Designing a minibinder against a DUF4402 domain-containing protein

The target is a DUF4402 domain-containing protein. Its binding site consists mostly of loops that mix hydrophobic and acidic side chains with exposed backbone.

Target sequence: MIFDRLLTVSSAQAVTASAVSTDVIDLSKAIDIGEGEDLYMHFSVDTAVTAAGAATVEFQVIGSTAAAMSSPVVLGSSGPIAKTALVAGAQIAVRINPSIGSLGLRYLSANYSVATGPLTAGAFTAGIVHDIQDGKKSYASGYSVL

The starting binder is a helical protein of 78 residues: QYRILIYLLLNRLLQKQPEKISDRTYRYLRRYLRRYLGSRYARRIIRYFKKAVRLYKKGNTEKAYKYMRKVRYIIRRA

Folding the sequences together gives this model.
Amino acid sequence: MIFDRLLTVSSAQAVTASAVSTDVIDLSKAIDIGEGEDLYMHFSVDTAVTAAGAATVEFQVIGSTAAAMSSPVVLGSSGPIAKTALVAGAQIAVRINPSIGSLGLRYLSANYSVATGPLTAGAFTAGIVHDIQDGKKSYASGYSVL
Amino acid sequence: QYRILIYLLLNRLLQKQPEKISDRTYRYLRRYLRRYLGSRYARRIIRYFKKAVRLYKKGNTEKAYKYMRKVRYIIRRA
Repeated sequence: MIFDRLLTVSSAQAVTASAVSTDVIDLSKAIDIGEGEDLYMHFSVDTAVTAAGAATVEFQVIGSTAAAMSSPVVLGSSGPIAKTALVAGAQIAVRINPSIGSLGLRYLSANYSVATGPLTAGAFTAGIVHDIQDGKKSYASGYSVL
Repeated sequence: QYRILIYLLLNRLLQKQPEKISDRTYRYLRRYLRRYLGSRYARRIIRYFKKAVRLYKKGNTEKAYKYMRKVRYIIRRA
């Protein structure tokens, strides 16, 4: 499919400590997502999370005025999730705050905030989806439109 | 309910795969946009998107983004 991975920002990204997604989406200008359109960052666990300590991972959507994602604004968060819930195939959806345009934020990415790490294993795939489609489980590497 | 997603996908296609955009790509995009936005809007969107692609490939990203803003406007009105 032509659009399969275009909105994917992490593809089985290995995470040991807090890190931004490997890719950043340039919105080309700050855009108003607007009322009536809900967008989510969908996260899936490709490699189960392990750590020596009682690690948590917080899955976030962040925005910035800079491509380097400096001075990031959190646009959505899962809150911290314990490693025991982050088994392979686990899915997390985080709603993207629609105010990204009114906040003047041009760049969008995922962020993985690790506490009580480092992780000894863990890899995630993340991308933008329109809504959570029940009954579809083929989104491991991204979102298929249609 | 797919308007912003359609814009994000087109903008991303421009930015990540501009050299891979072919006549086959435009045939797919025309069918895709027609399904969700109708033939009138699909034709206008493709016209401006083609201009954005040409400019982006030449390195004139700011003018390309001006045409992408026209694409965004048309999508919002569809």

All structures and binding effects here are computed, and none has been tested experimentally. Each mutant is made from the parent sequence, the best design so far, and its mutations are carried forward only if predicted binding improves.

Binder I4 touches target I31 and L39, while binder R12 forms a salt bridge with target D23 and hydrogen bonds to the backbone of L6 and V24. Is I4L+R12K predicted to bind worse?

Result: Yes, worse. The leucine trades target I31 for I33, and the lysine loses target D23, V24 and I25. Lysine probably cannot reproduce arginine's branched hydrogen bonding, though either mutation could be responsible.

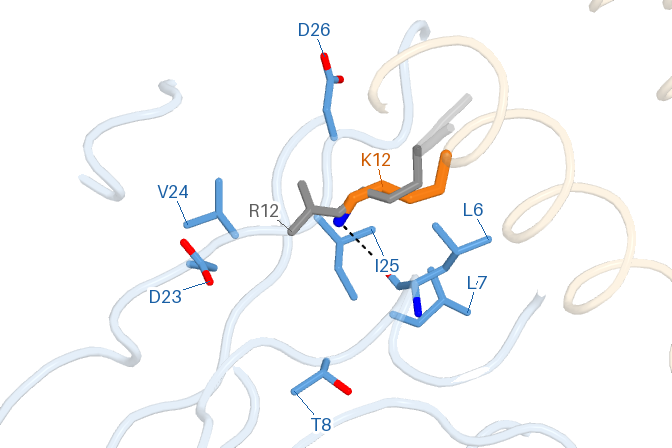
R12K beside target L6, D23 and V24, with the old side chain gray, the new one orange and target residues blue. Only one of the repeated predictions is pictured each time, with dashes for its possible hydrogen bonds; a bond that most other predictions lack is treated as absent in the text.

Binder R3 grazes target E37, and binder loop residue Q17 rests on target L6. Does R3H+Q17Y weaken or strengthen the modeled grip?

Result: Neither, it is essentially unchanged. Binder H3 makes a backbone hydrogen bond to target E37, and the tyrosine adds target I2. Contact with target L6 shifts from binder L13 to L9, all without apparent benefit.

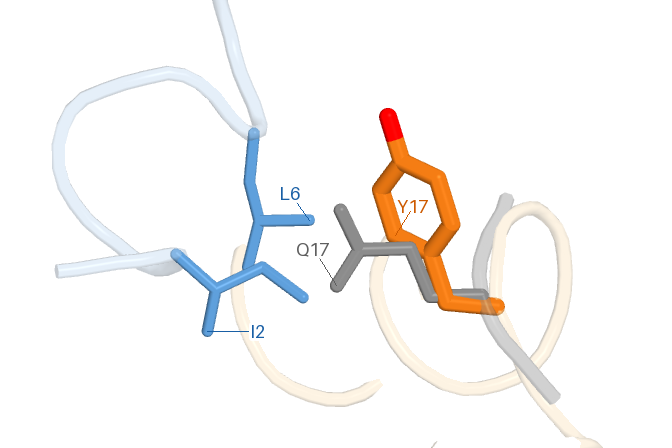
Q17Y beside target I2 and L6.

In the binder's first helix, R3 lies at the edge of target E37 and L5 touches target H130. If R3N+L5F were the only difference from the parent sequence, would predicted binding remain the same?

Result: No, it would increase, and this mutant becomes the parent sequence. The phenylalanine reaches target L7, L39, I128 and V129 as well as H130, and both new residues make backbone hydrogen bonds to target E37. The ring plausibly fills a hydrophobic hollow, although its effect is not isolated.

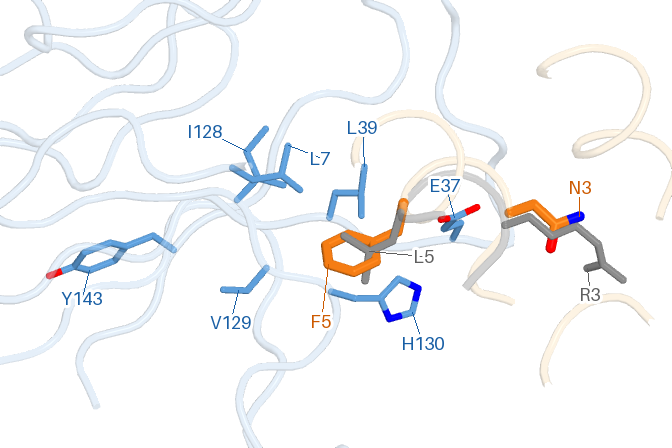
R3N+L5F with target L7, E37, L39, I128, V129 and H130.

Binder I4 lies against target I33 and E37, and Y28, in the binder's second helix, against target F3. Should I4R+Y28R be considered a predicted gain-of-binding mutant?

Result: No, it loses a great deal of predicted binding. Binder R4 runs along target G34 to E37 but leaves I33, and binder R28 only brushes target I2 and F3. Lost hydrophobic packing may outweigh any attraction to the acidic loop.

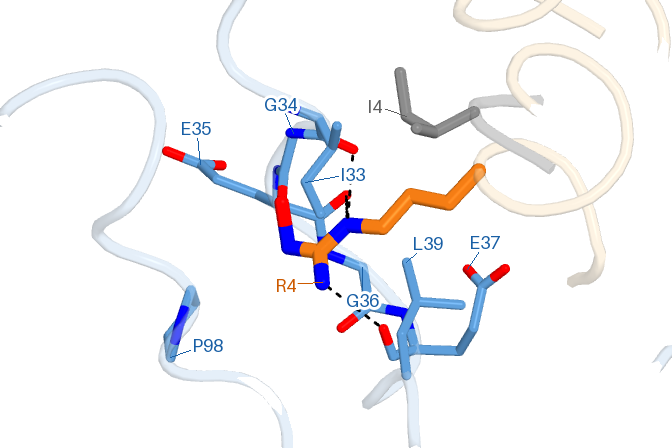
I4R along the target loop from I33 to E37.

Binder F5 spans target L7, L39 and I128 to H130, while binder Y28 meets target F3. Is F5L+Y28E expected to bind worse?

Result: Yes, worse. The leucine keeps only target H130, and the glutamate touches target I2 instead of F3. A less filled hollow and a charge beside nonpolar residues could both contribute.

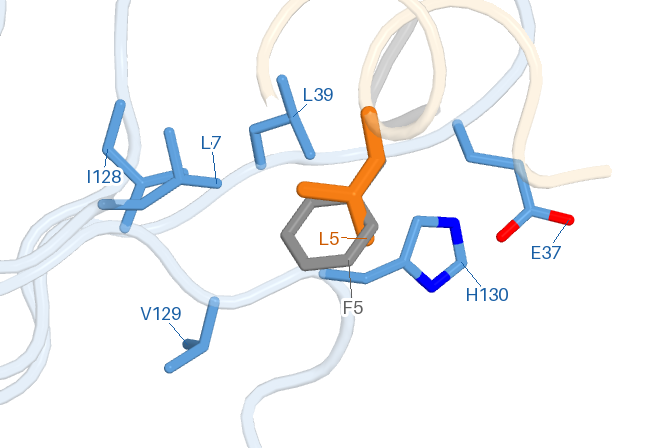
F5L with target L7, L39, I128, V129 and H130.

In the binder's fourth helix, R72 touches target I31 and hydrogen bonds to the backbone of D32, while binder R76 has no lasting partner. Does R72P+R76K weaken or strengthen the predicted grip?

Result: It weakens it. Neither new residue holds the target, and the binder's first three residues lose contacts with target H130 and E37. Besides removing arginine's interactions, proline may distort the helix.

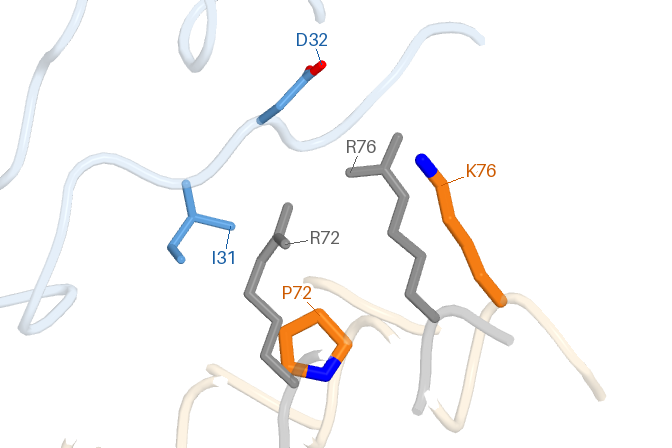
R72P+R76K with target I31 and D32.

Binder F5 sits among target L7, L39 and I128 to H130, and binder Y32 leans on target F3. With only F5Y+Y32R changed, would modeled binding remain the same?

Result: Yes, about the same. Tyrosine keeps the phenylalanine's partners except target I128, the arginine loses target F3, and binder Q15 gains a hydrogen bond to target S28. Either ring seems acceptable at binder position 5, and the contact from position 32 appears dispensable.

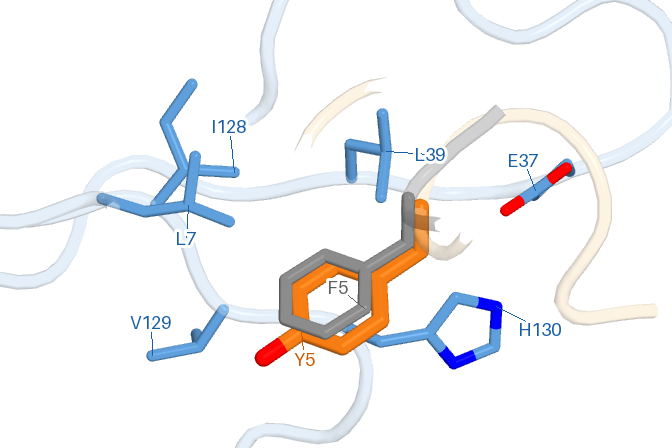
F5Y with target L7, L39, V129 and H130.

Binder N3 and F5 both make backbone hydrogen bonds to target E37, with the ring occupying the hollow beside target L39. Should N3H+F5M count as a predicted gain in binding?

Result: No, it is a loss. Histidine keeps its bond, while methionine retains target L7, L39 and H130 but loses E37, I128 and V129. A flexible chain probably fills this space less well than a flat ring.

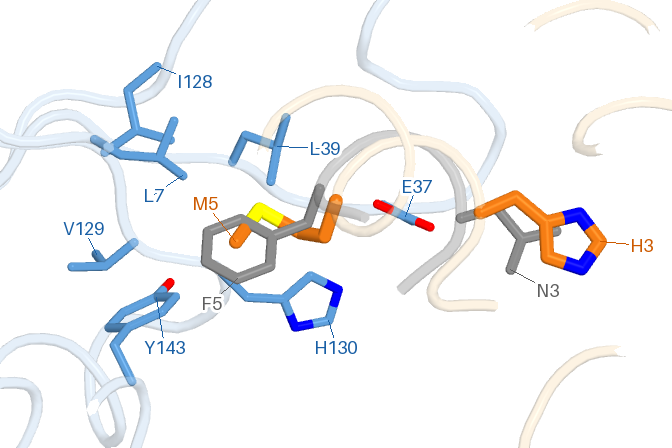
N3H+F5M with target L7, E37, L39 and H130.

Within the binder's first helix, L8 touches target L7 and I128, and binder L13 touches target L6. Is L8P+L13K predicted to bind worse?

Result: Yes, far worse. The mutant cannot be placed reliably on the target, so its contacts are unknown. Proline likely disrupts the main binding helix, and lysine may suit its nonpolar neighbor poorly.

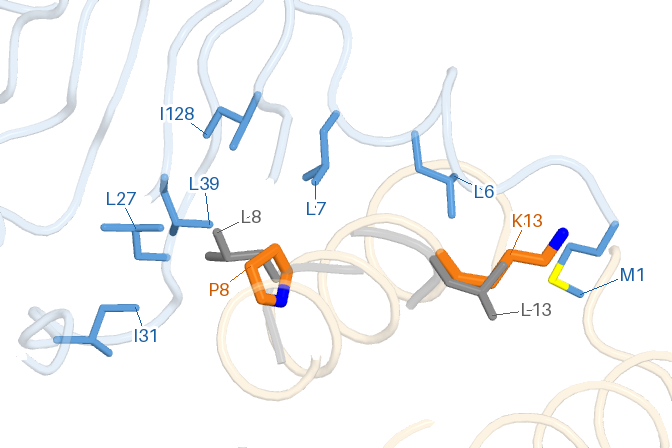
L8P+L13K laid onto the parent's pose, near target L6, L7 and I128.

Binder Q15 hydrogen bonds to the backbone of target D26, and binder Y28 rests against target F3. Does Q15E+Y28H loosen or tighten the computed grip?

Result: It loosens it. Histidine still meets target F3, but glutamate loses the hydrogen bond and brings its negative charge close to target D26. Repulsion is a plausible cause, as is the smaller, more polar ring.

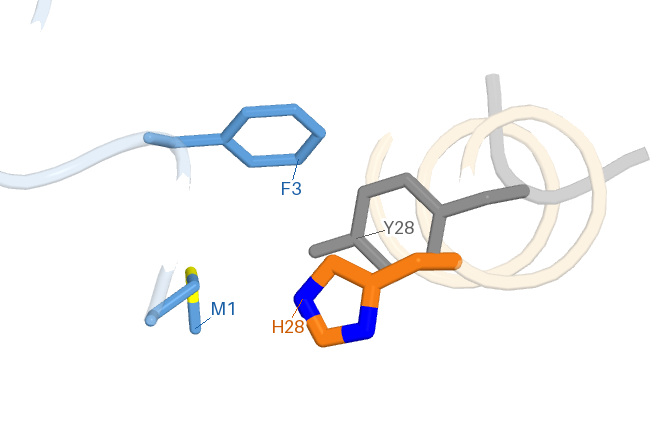
Y28H beside target M1 and F3.

Binder Y28 contacts target F3, while R69, in the binder's fourth helix, lies against the similarly charged target K29. If Y28F+R69W were the only difference, would predicted binding stay the same?

Result: No, it would increase, and both mutations enter the parent sequence. Phenylalanine stays on target F3, while tryptophan lies along target K29 and hydrogen bonds to the backbone of S28. Relief of repulsion, a more hydrophobic ring at binder position 28, or both may explain the gain.

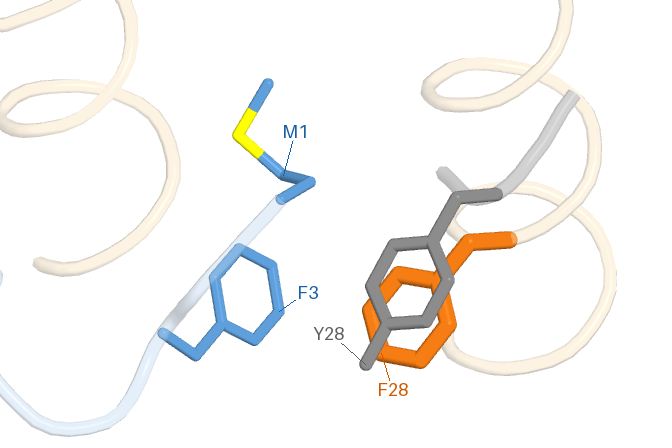
Y28F beside target M1 and F3.

Binder F5 fills the hollow between target L7, L39 and H130, and binder L9 touches target F3 and L7. Should F5L+L9M be considered a gain-of-binding mutant in the model?

Result: No, it loses predicted binding. Methionine keeps the same partners, but binder L5 again reaches only target H130, which points to the missing ring as the likelier cause.

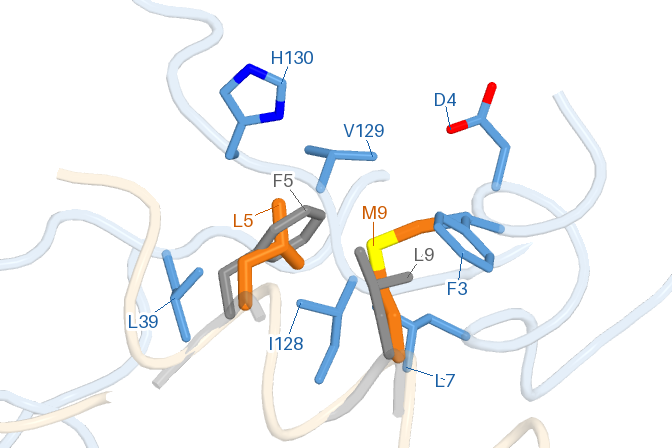
F5L+L9M with target F3, L7, L39 and H130.

Binder Q1 makes a backbone hydrogen bond to target H130, and binder L8 meets target L7 and I128. Is Q1M+L8P expected to bind worse?

Result: Yes, much worse, and no dependable bound structure emerges. Both mutants carrying L8P behave this way, suggesting that proline, which lacks a backbone amide hydrogen, breaks the helix.

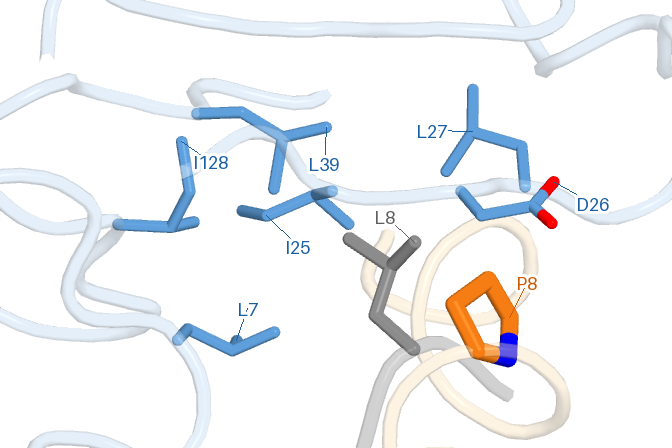
L8P near target L7, L27, L39 and I128.

In the loop after the binder's first helix, Q17 touches target L6, while binder K20 makes no persistent contact. Does Q17I+K20L weaken or strengthen the modeled grip?

Result: Neither, it hardly changes. Isoleucine still touches target L6 and leucine finds no partner, so the added hydrophobic surface seems to go unused.

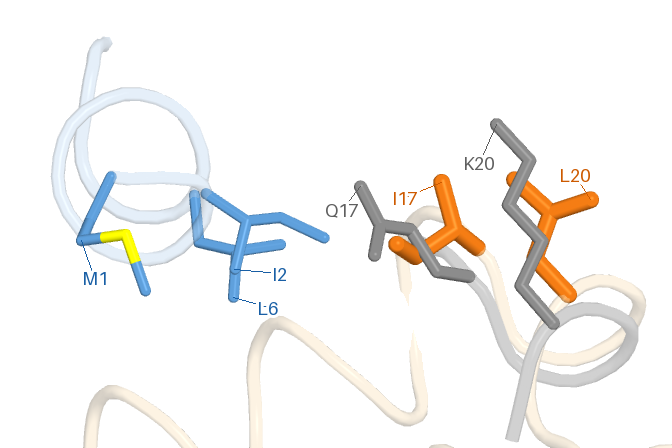
Q17I+K20L with target M1, I2 and L6.

Binder N11, in the first helix, hydrogen bonds to the backbone of target D26, while binder T25, in the second, has no stable target contact. With N11L+T25I as the only change, would predicted binding remain the same?

Result: No, it would increase, making this the parent sequence. Leucine settles against target L27 and S28, and isoleucine skims target I2. New nonpolar contact may outweigh the lost hydrogen bond, even though binder L8 and Q17 also lose their packing. The two mutations' shares are unknown.

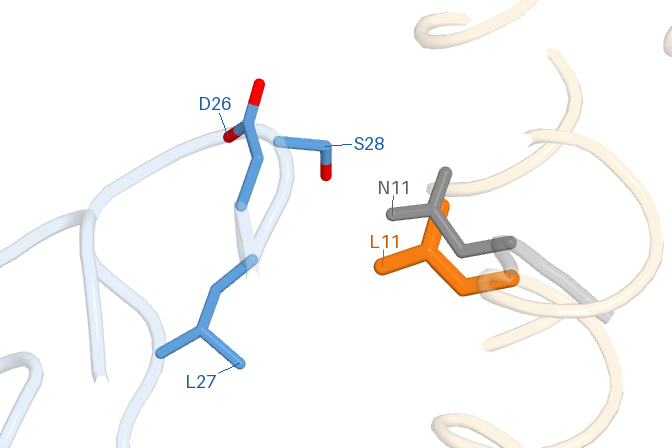
N11L beside target D26, L27 and S28.

Binder I4 touches target I33 and E37, and binder L9 touches target F3 and L7. Should I4R+L9M be considered a predicted gain in binding?

Result: No, it is a loss. Arginine hydrogen bonds to the backbone of target G34, G36 and E37, but binder N3 and F5 lose their bonds to that loop. Methionine keeps target L7 and trades F3 for L6 and A140. The new contacts may displace more useful ones.

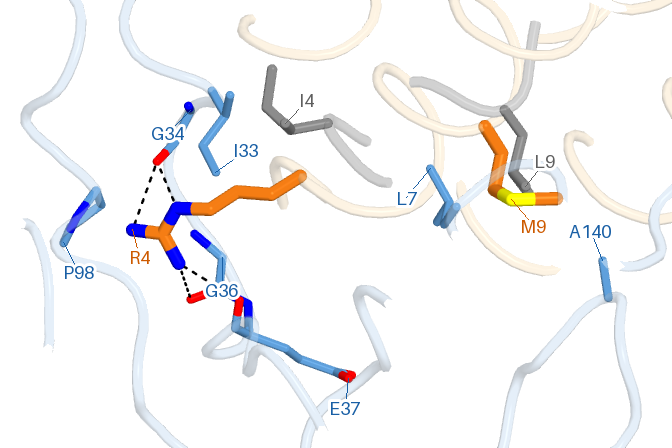
I4R+L9M with target L7, I33, G34, G36, E37 and A140.

The best design carries R3N+L5F+N11L+T25I+Y28F+R69W. It has a confidently modeled interface and is predicted to bind far better than the starting binder.

Final sequence: QYNIFIYLLLLRLLQKQPEKISDRIYRFLRRYLRRYLGSRYARRIIRYFKKAVRLYKKGNTEKAYKYMWKVRYIIRRA

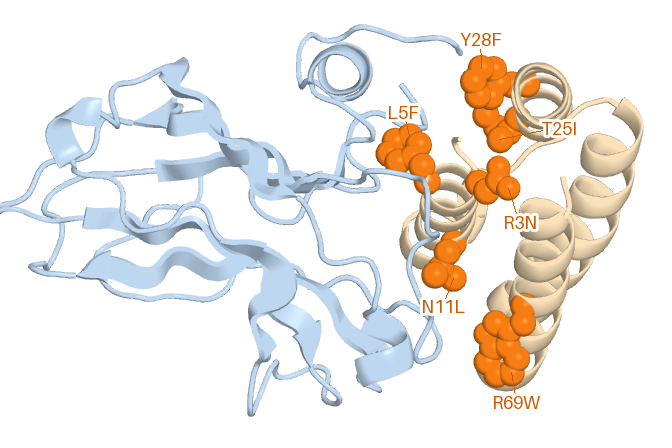
The final complex, with the target pale blue, the binder pale orange and side chains that differ from the start as orange spheres.

For this target, the predictions favor an unbroken first helix carrying most of the interface. It offers an aromatic ring at position 5 to target L7, L39, V129 and H130, aliphatic side chains at binder positions 4, 9, 11 and 13, and backbone hydrogen bonds to target E37. Binder R12 and K16 pair with target D23, and neutral binder Q15 bonds to target D26. From the other helices, the favored residues are phenylalanine at position 28 against target F3, tryptophan at 69 against target K29, and arginine at 72 against target I31.

Because the mutations come in pairs, these individual preferences remain inferences. The predictions argue against proline in the binder's contacting helices, a nonaromatic residue at position 5, charged residues at 4 or 28, and like charges facing target D26 or K29.